Designing a minibinder against a Belliella helix-turn-helix protein

The target is a helix-turn-helix protein from Belliella, possibly a single domain of it: MDNKEVDKDILAGSRIKTMRERLLLSTKAFSKATEIPITTINRIENGIESYDVHKLTPICAFFGINREDLYHSNFEIPDWRSLIAKMKRIHKPGSNAYTYTFTNSPKLPIVIEQILLSEKILDEYVQVKDISRFLSEECHWEYLSSSITNALNKFVEKGLIESKQISTSLFEYRKKK

The starting binder is: SILDKLKFTPKERKIVEAMKEAIAAYNVIFQYVLSIKFVSKEEEELADAVVETYEDLQEAEYDFVFN

The two are predicted to dock like this:
Amino acid sequence: MDNKEVDKDILAGSRIKTMRERLLLSTKAFSKATEIPITTINRIENGIESYDVHKLTPICAFFGINREDLYHSNFEIPDWRSLIAKMKRIHKPGSNAYTYTFTNSPKLPIVIEQILLSEKILDEYVQVKDISRFLSEECHWEYLSSSITNALNKFVEKGLIESKQISTSLFEYRKKK
Amino acid sequence: SILDKLKFTPKERKIVEAMKEAIAAYNVIFQYVLSIKFVSKEEEELADAVVETYEDLQEAEYDFVFN
């Protein structure tokens, strides 16, 4: 076994995993988007199986990169905003990639945990409509306002978000300080 | 981890701890499946089922906490 070849597979796999996670894609969704079996996705991401160049071709096509980029020492993974914008730009509505990235939007608890709690939008009290607009405009994910409310209220119960009643039926939310 | 910062009742904490033990035990099986090469489609399908089950367990823990 060539240790330098294994190191390159680990590097490439970690880069793939990081890009997938920044899109909030599960390995199930990514497997369907790329049409690669889920066990193979997990092996690739863990640096265990990058033996066959054909297994990497659909992954590189999904991200719009060259295979050589995965191994280049200077390759920088885009932030989540840049990566989402790129995916929106290169994938056509109705494609598997578009469907599993945008049409089948991520579960709201994951979005709250991974995006909203780390972004400035929840630094101050905001309404559900402001959160909905942020997700639609920045992420191209559409959610019912009632679904956003229900998910936020669960995070209030768990002590990570606080709510404030503004009127009889109107609440604002921010991350707990 | 975000789960470490959450408010749990004693009952909820017992359930979460049991789920964490189950996930940890299953991780051994998951790692084994990733480490071996399969020679047939049937074996690959079984491997996919194991991997999906592991991910379903992790999702179930998350859903218990946030749903």
């Amino acid at each position: 076994m060539d240790n330098k070849e294994v190191d390159k597979d680990i590097l490439a796999g970690s880069r793939i995993k990081t890009m997938r996670e920044r899109l909030l894609l599960s390995t199930k969704a990514f497997s369907k988007a790329t049409e690669i079996p889920i066990t193979t996705i997990n092996r690739i991401e863990n640096g265990i199986e990058s033996y066959d160049v054909h297994k990497l071709t659909p992954i590189c096509a999904f991200f719009g990169i060259n295979r050589e980029d995965l191994y280049h020492s200077n390759f920088e993974i885009p932030d989540w905003r840049s990566l989402i914008a790129k995916m929106k730009r290169i994938h056509k509505p109705g494609s598997n990639a578009y469907t599993y990235t945008f049409t089948n939007s991520p579960k709201l608890p994951i979005v709250i945990e991974q995006i909203l709690l780390s972004e400035k939008i929840l630094d101050e009290y905001v309404q559900v409509k402001d959160i909905s607009r942020f997700l639609s405009e920045e992420c191209h994910w559409e959610y019912l306002s009632s679904s956003i409310t229900n998910a936020l209220n669960k995070f209030v119960e768990k002590g990570l978000i606080e709510s404030k009643q503004i009127s009889t039926s109107l609440f604002e939310y921010r991350k707990k300080k | 981890s975000i789960l470490d910062k959450l408010k749990f009742t004693p009952k909820e904490r017992k359930i979460v701890e049991a789920m964490k033990e189950a996930i940890a035990a299953y991780n051994v099986i998951f790692q084994y499946v990733l480490s071996i090469k399969f020679v047939s489609k049937e074996e690959e399908e079984l491997a996919d089922a194991v991997v999906e089950t592991y991910e379903d367990l992790q999702e179930a823990e998350y859903d218990f906490v946030f749903n």

Every structure and every effect on binding described here is a computational prediction, not a measurement.

The first variant carries E12R, and the modelled interface deteriorates. Glu12, in the binder's first helix, forms a salt bridge with target Lys158, whereas arginine finds no steady partner. Binder Lys7 also loses its backbone hydrogen bond to Lys158, so the charge reversal probably loosens the whole patch. The starting sequence remains the working design.

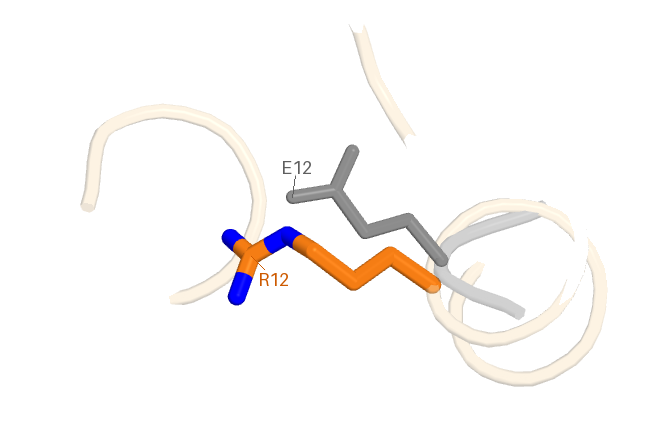
Close-up of E12R, with the old binder laid onto the new pose and no target residue near enough to draw; close-ups show old side chains in gray, new ones in orange and target residues in blue. Each close-up shows one of several predicted models, with close polar atoms joined by dashes; the description keeps to bonds found in a majority of the models.

K37W, V51Y and F66L together are predicted to bind far worse, with no reliable pose. Loop residue Lys37 only grazes target Arg43, but in the second helix Val51 rests against target Ile38 and Thr39, and Phe66 against target Pro109 and Phe155. Tyrosine may be too bulky at 51, though no change is isolated.

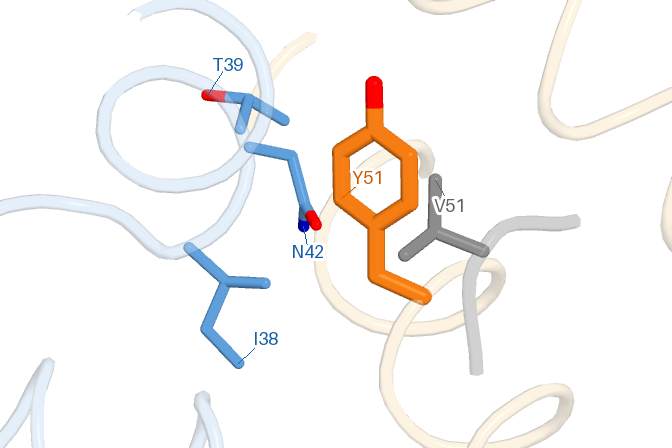
Close-up of V51Y with target Ile38, Thr39 and Asn42.

With I29P, the modelled interface deteriorates sharply and the binder cannot be placed with confidence. Ile29 has no steady target contact, but it lies in the first helix, which proline probably disrupts because it lacks a backbone hydrogen-bond donor.

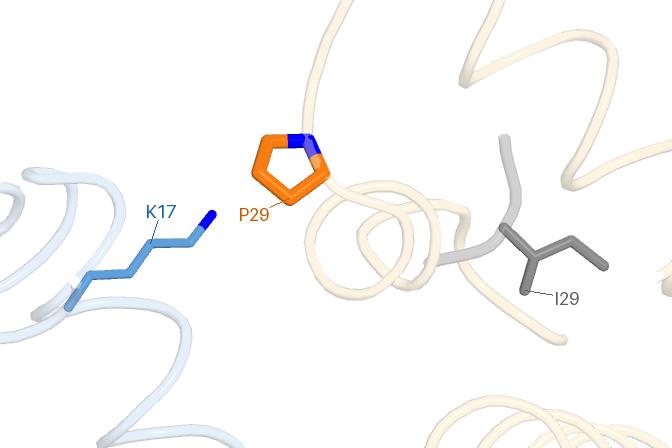
Close-up of I29P with target Lys17, the variant laid onto the earlier pose.

Y62I is inferior by the score. From the second helix, Tyr62 lies against target Pro109 and Ile110 and hydrogen-bonds to their backbone and to target Glu113. Isoleucine merely brushes Pro109, apparently lacking both the reach and the hydroxyl this site uses.

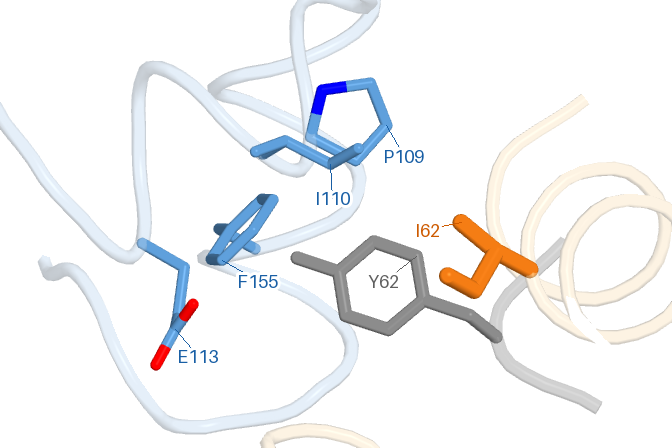
Close-up of Y62I with target Pro109, Ile110, Glu113 and Phe155.

Combining F8Y, L34F and E59N gives much worse predicted binding and no dependable pose. Loop residue Phe8 hardly meets target Lys158. Leu34, in the first helix, nestles among target Asn42, Arg43 and Ile48, while Glu59, in the second, pairs with target Lys107. Crowding at 34 and the lost charge at 59 are both plausible causes.

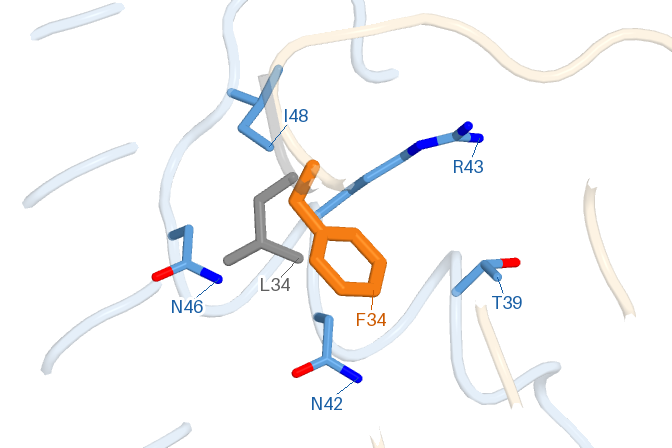
Close-up of L34F with target Asn42, Arg43 and Ile48.

Next come I36N, E52D and N67F, and the variant is predicted to bind worse. Loop position 36 keeps its backbone hydrogen bond to target Arg43. In the second helix, the shorter Asp52 gains a salt bridge with target Lys28 but leaves target Ile38. Terminal Phe67 trades a backbone hydrogen bond to target Lys154 for packing against target Lys107 and Pro109. The gains seem not to offset the losses.

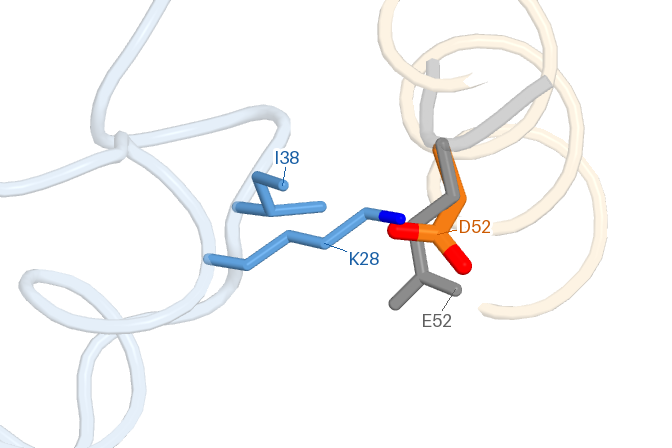
Close-up of E52D with target Lys28 and Ile38.

For L6Y, K37L and E59Q, the score is far inferior and the pose uncertain. The variant enlarges Leu6, a loop residue touching target Leu160, and removes charges near target Arg43 and Lys107. Glutamine cannot form the salt bridge of Glu59, but the blame cannot be apportioned.

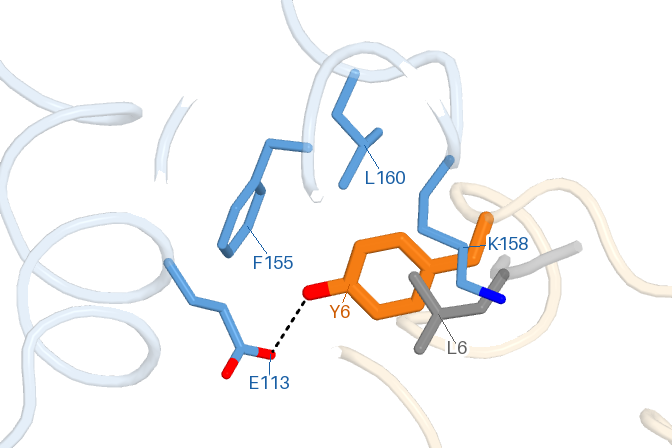
Close-up of L6Y with target Glu113, Phe155, Lys158 and Leu160.

The modelled interface deteriorates with F38L, E59I and Y62F. Loop residue Leu38 makes firmer contact with target Arg43 than phenylalanine does, but Ile59 gives up the salt bridge to target Lys107. Phe62 keeps the packing against target Pro109 and Ile110 without the hydrogen bonds, which suggests that nonpolar contact alone serves this patch less well.

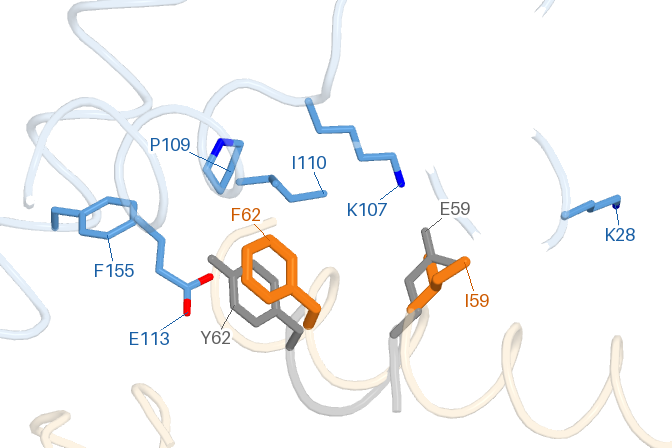
Close-up of Y62F and E59I with target Lys107, Pro109, Ile110 and Glu113.

The variant with D48T, Y62N and F66I is predicted to bind far worse. Asp48, in the second helix, hydrogen-bonds to both the backbone and side chain of target Thr39, while threonine retains only the contact with target Ile38. Asn62 has no steady partner, although Ile66 still meets target Pro109 and Phe155. Losing polar anchors at both ends of the helix is the likely cost.

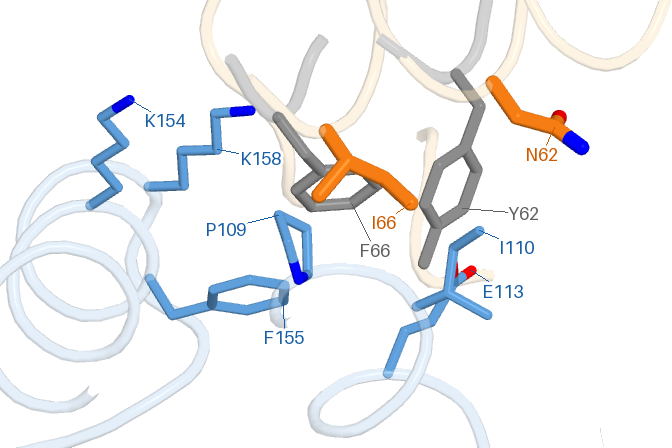
Close-up of F66I and Y62N with target Pro109, Ile110, Glu113 and Phe155.

F30Q, E55S and N67W prove greatly inferior by the score. In the first helix, Gln30 loses the ring's contact with target Asn42. In the second, Ser55 seems too short for the hydrogen bonds Glu55 makes to target Thr27 and Asn42. Trp67 keeps the backbone bond to target Lys154, so suspicion falls mainly on the patch around Asn42.

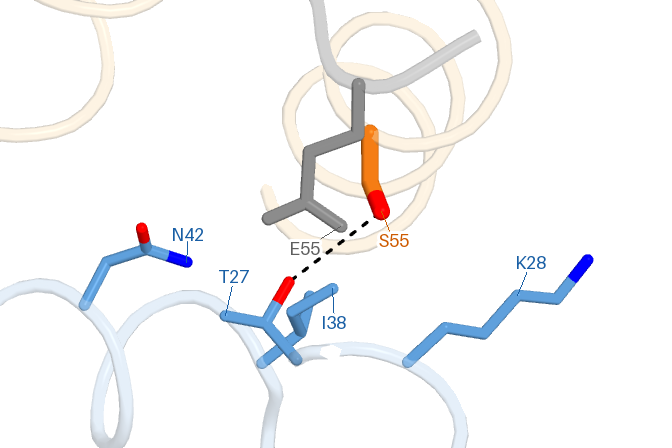
Close-up of E55S with target Thr27, Lys28, Ile38 and Asn42.

F38E leaves predicted binding about the same. The binder's Phe38 only skims target Arg43 and glutamate makes no steady contact, so this loop side chain appears to contribute little. The working design is unchanged.

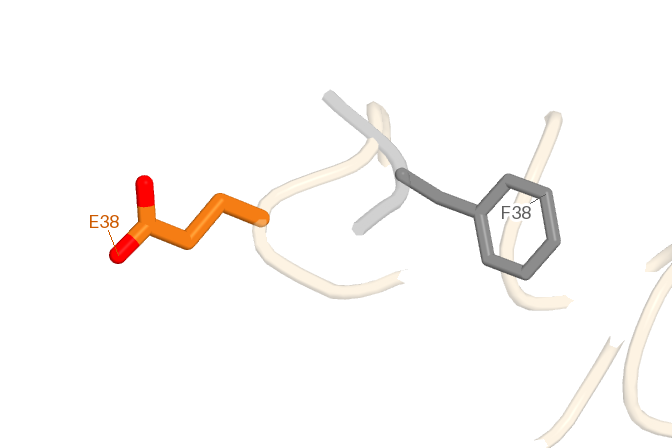
Close-up of F38E, with the old binder laid onto the new pose and no target residue near enough to draw.

With E55R, the modelled interface deteriorates. Arginine still hydrogen-bonds to target Asn42 but no longer to target Thr27. It also brings positive charge near target Lys28, which may add to the penalty.

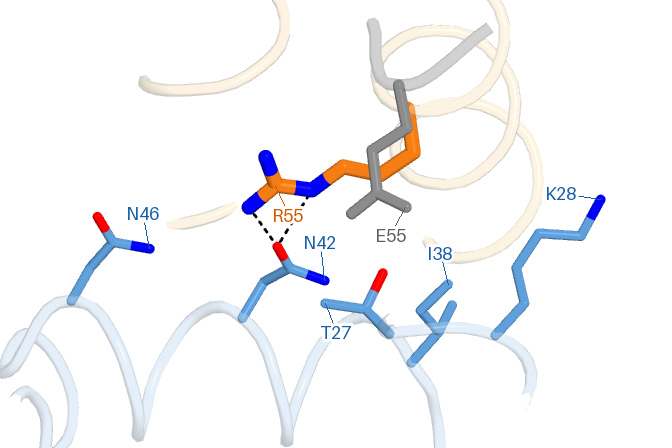
Close-up of E55R with target Thr27, Lys28 and Asn42.

L34M, V51P and Y62K are predicted to bind much worse, and no trustworthy pose emerges. All three replace interface residues. Proline probably distorts the second helix where it meets target Ile38 and Thr39, and lysine lacks the ring of Tyr62, but their separate effects are unknown.

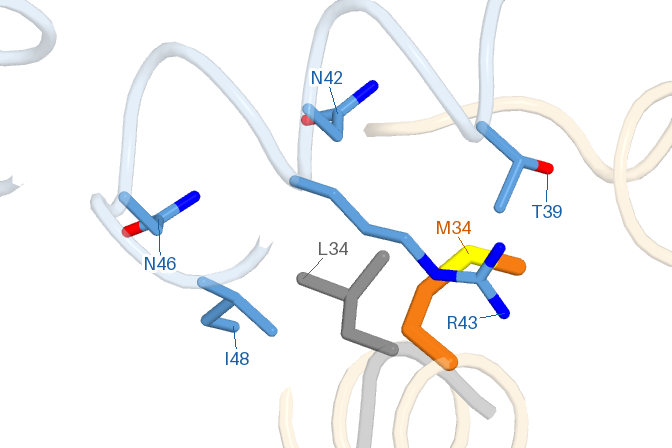
Close-up of L34M with target Asn42, Arg43 and Ile48, the variant laid onto the earlier pose.

Together, F30Y, L34V and F66M are far inferior by the score. Tyr30 adds a hydrogen bond to target Asn42, and Met66 preserves the contacts with target Pro109 and Phe155. The shorter Val34 holds target Arg43 but loses target Asn42 and Ile48, and binder Lys7 loses its backbone bond to target Lys158. These losses may outweigh the new bond.

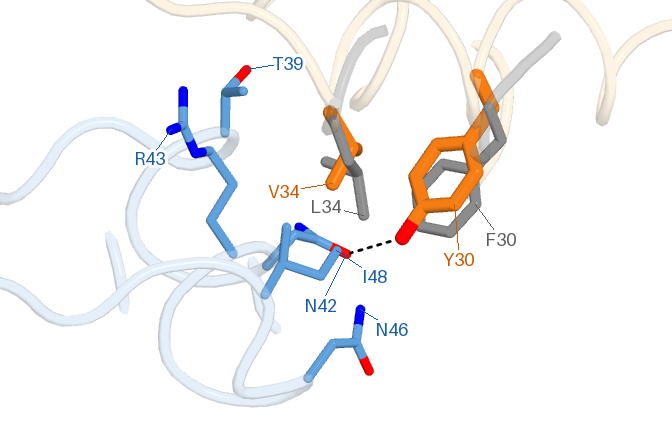
Close-up of L34V and F30Y with target Asn42, Arg43 and Ile48.

With L6A, the modelled interface improves. Alanine only brushes target Lys158 and Leu160, yet binder Val65 now reaches Lys158 and binder Phe66 reaches Leu160. The smaller loop residue seems to let the end of the second helix settle against the target, although binder Tyr62 loses its bond to the backbone of target Ile110. This variant becomes the working design.

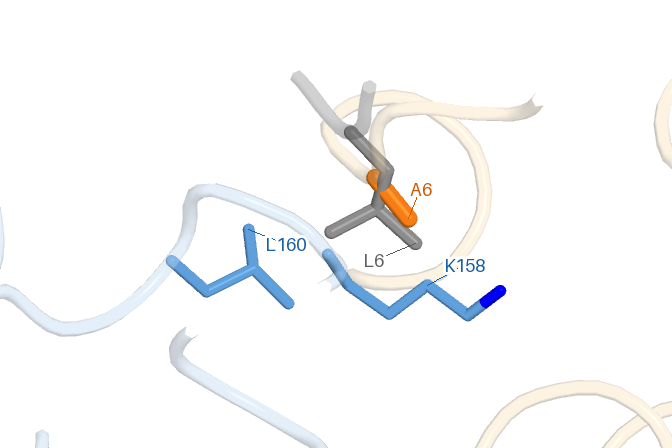
Close-up of L6A with target Lys158 and Leu160.

Adding L34N, D48N and F66Y makes predicted binding far worse and leaves the pose unresolved. Polar groups enter the largely nonpolar contacts of binder Leu34 and Phe66, and binder Asp48 loses its charge beside target Thr39. Any of these could be responsible.

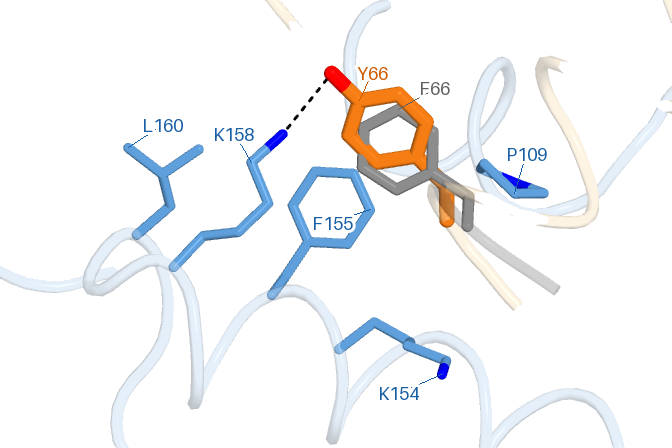
Close-up of F66Y with target Pro109, Phe155, Lys158 and Leu160.

The variant with F30Y, I36T and V51T is superior by the score. Tyr30 again hydrogen-bonds to target Asn42, and Thr36 keeps the backbone bond to target Arg43. Thr51, similar in shape to valine, retains target Ile38 and Thr39, reaches Asn42 and adds a hydrogen bond to Thr39. Hydroxyls that preserve existing packing seem to suit this polar surface, though no single change can take the credit. F30Y also appeared in a far inferior variant, there without Leu34 and Phe66. All three changes join the working design.

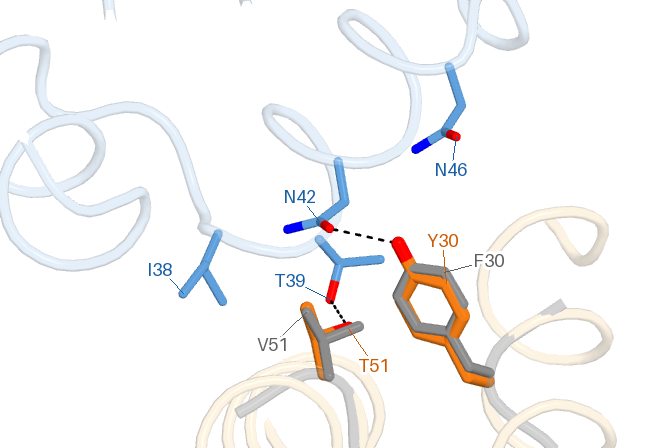
Close-up of V51T and F30Y with target Ile38, Thr39 and Asn42.

With I2V, F8N and E55R, the modelled interface deteriorates severely and has no convincing pose. Valine shortens loop residue Ile2, which touches target Glu113 and Leu160, and asparagine replaces a ring with little target contact. E55R was unfavorable alone and probably contributes again.

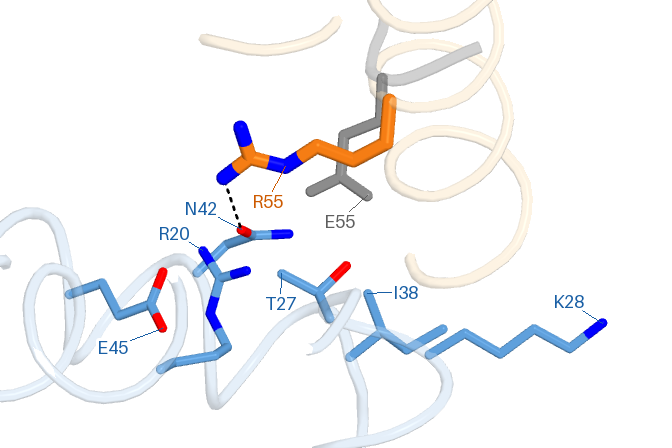
Close-up of E55R with target Thr27, Lys28 and Asn42.

The best design overall carries L6A, F30Y, I36T and V51T, has a confidently modelled interface and is predicted to bind better than the start: SILDKAKFTPKERKIVEAMKEAIAAYNVIYQYVLSTKFVSKEEEELADAVTETYEDLQEAEYDFVFN

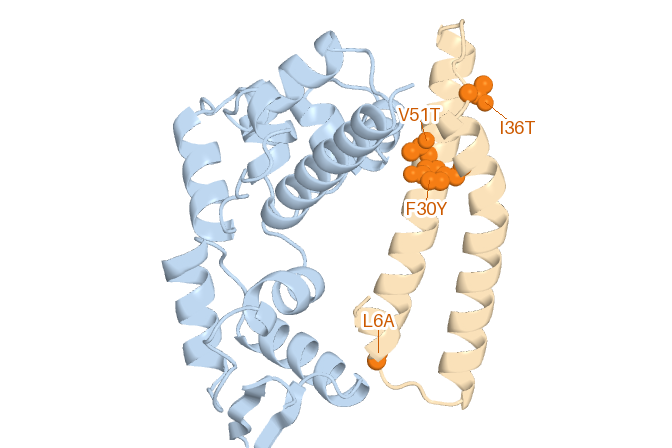
The final complex, with the target pale blue, the binder pale orange and side chains that differ from the start as orange spheres.

Around target Ile38, Thr39, Asn42 and Arg43, the predictions favor close packing combined with hydrogen bonds. The binder supplies these through Asp48, Glu55, Leu34, a ring at 30 and a compact side chain at 51, with Tyr30 and Thr51 favored as part of a group. Binder positions 33 to 36 engage Arg43 largely through backbone.

Around target Pro109, Glu113, Phe155 and Leu160, they favor binder Tyr62 with both its ring and its hydroxyl, hydrophobic residues at 2 and 66, and a small residue at 6. Acids face the target's lysines, with binder Glu12 pairing with Lys158 and binder Glu59 and Asp63 with Lys107, while binder position 38 appears tolerant.

The predictions argue against arginine at binder positions 12 and 55, proline within the helices, and replacing Tyr62. Variants that alter Leu34, Asp48, Glu59 or Phe66 also fare poorly, though always in combination, so the case for keeping each is less direct.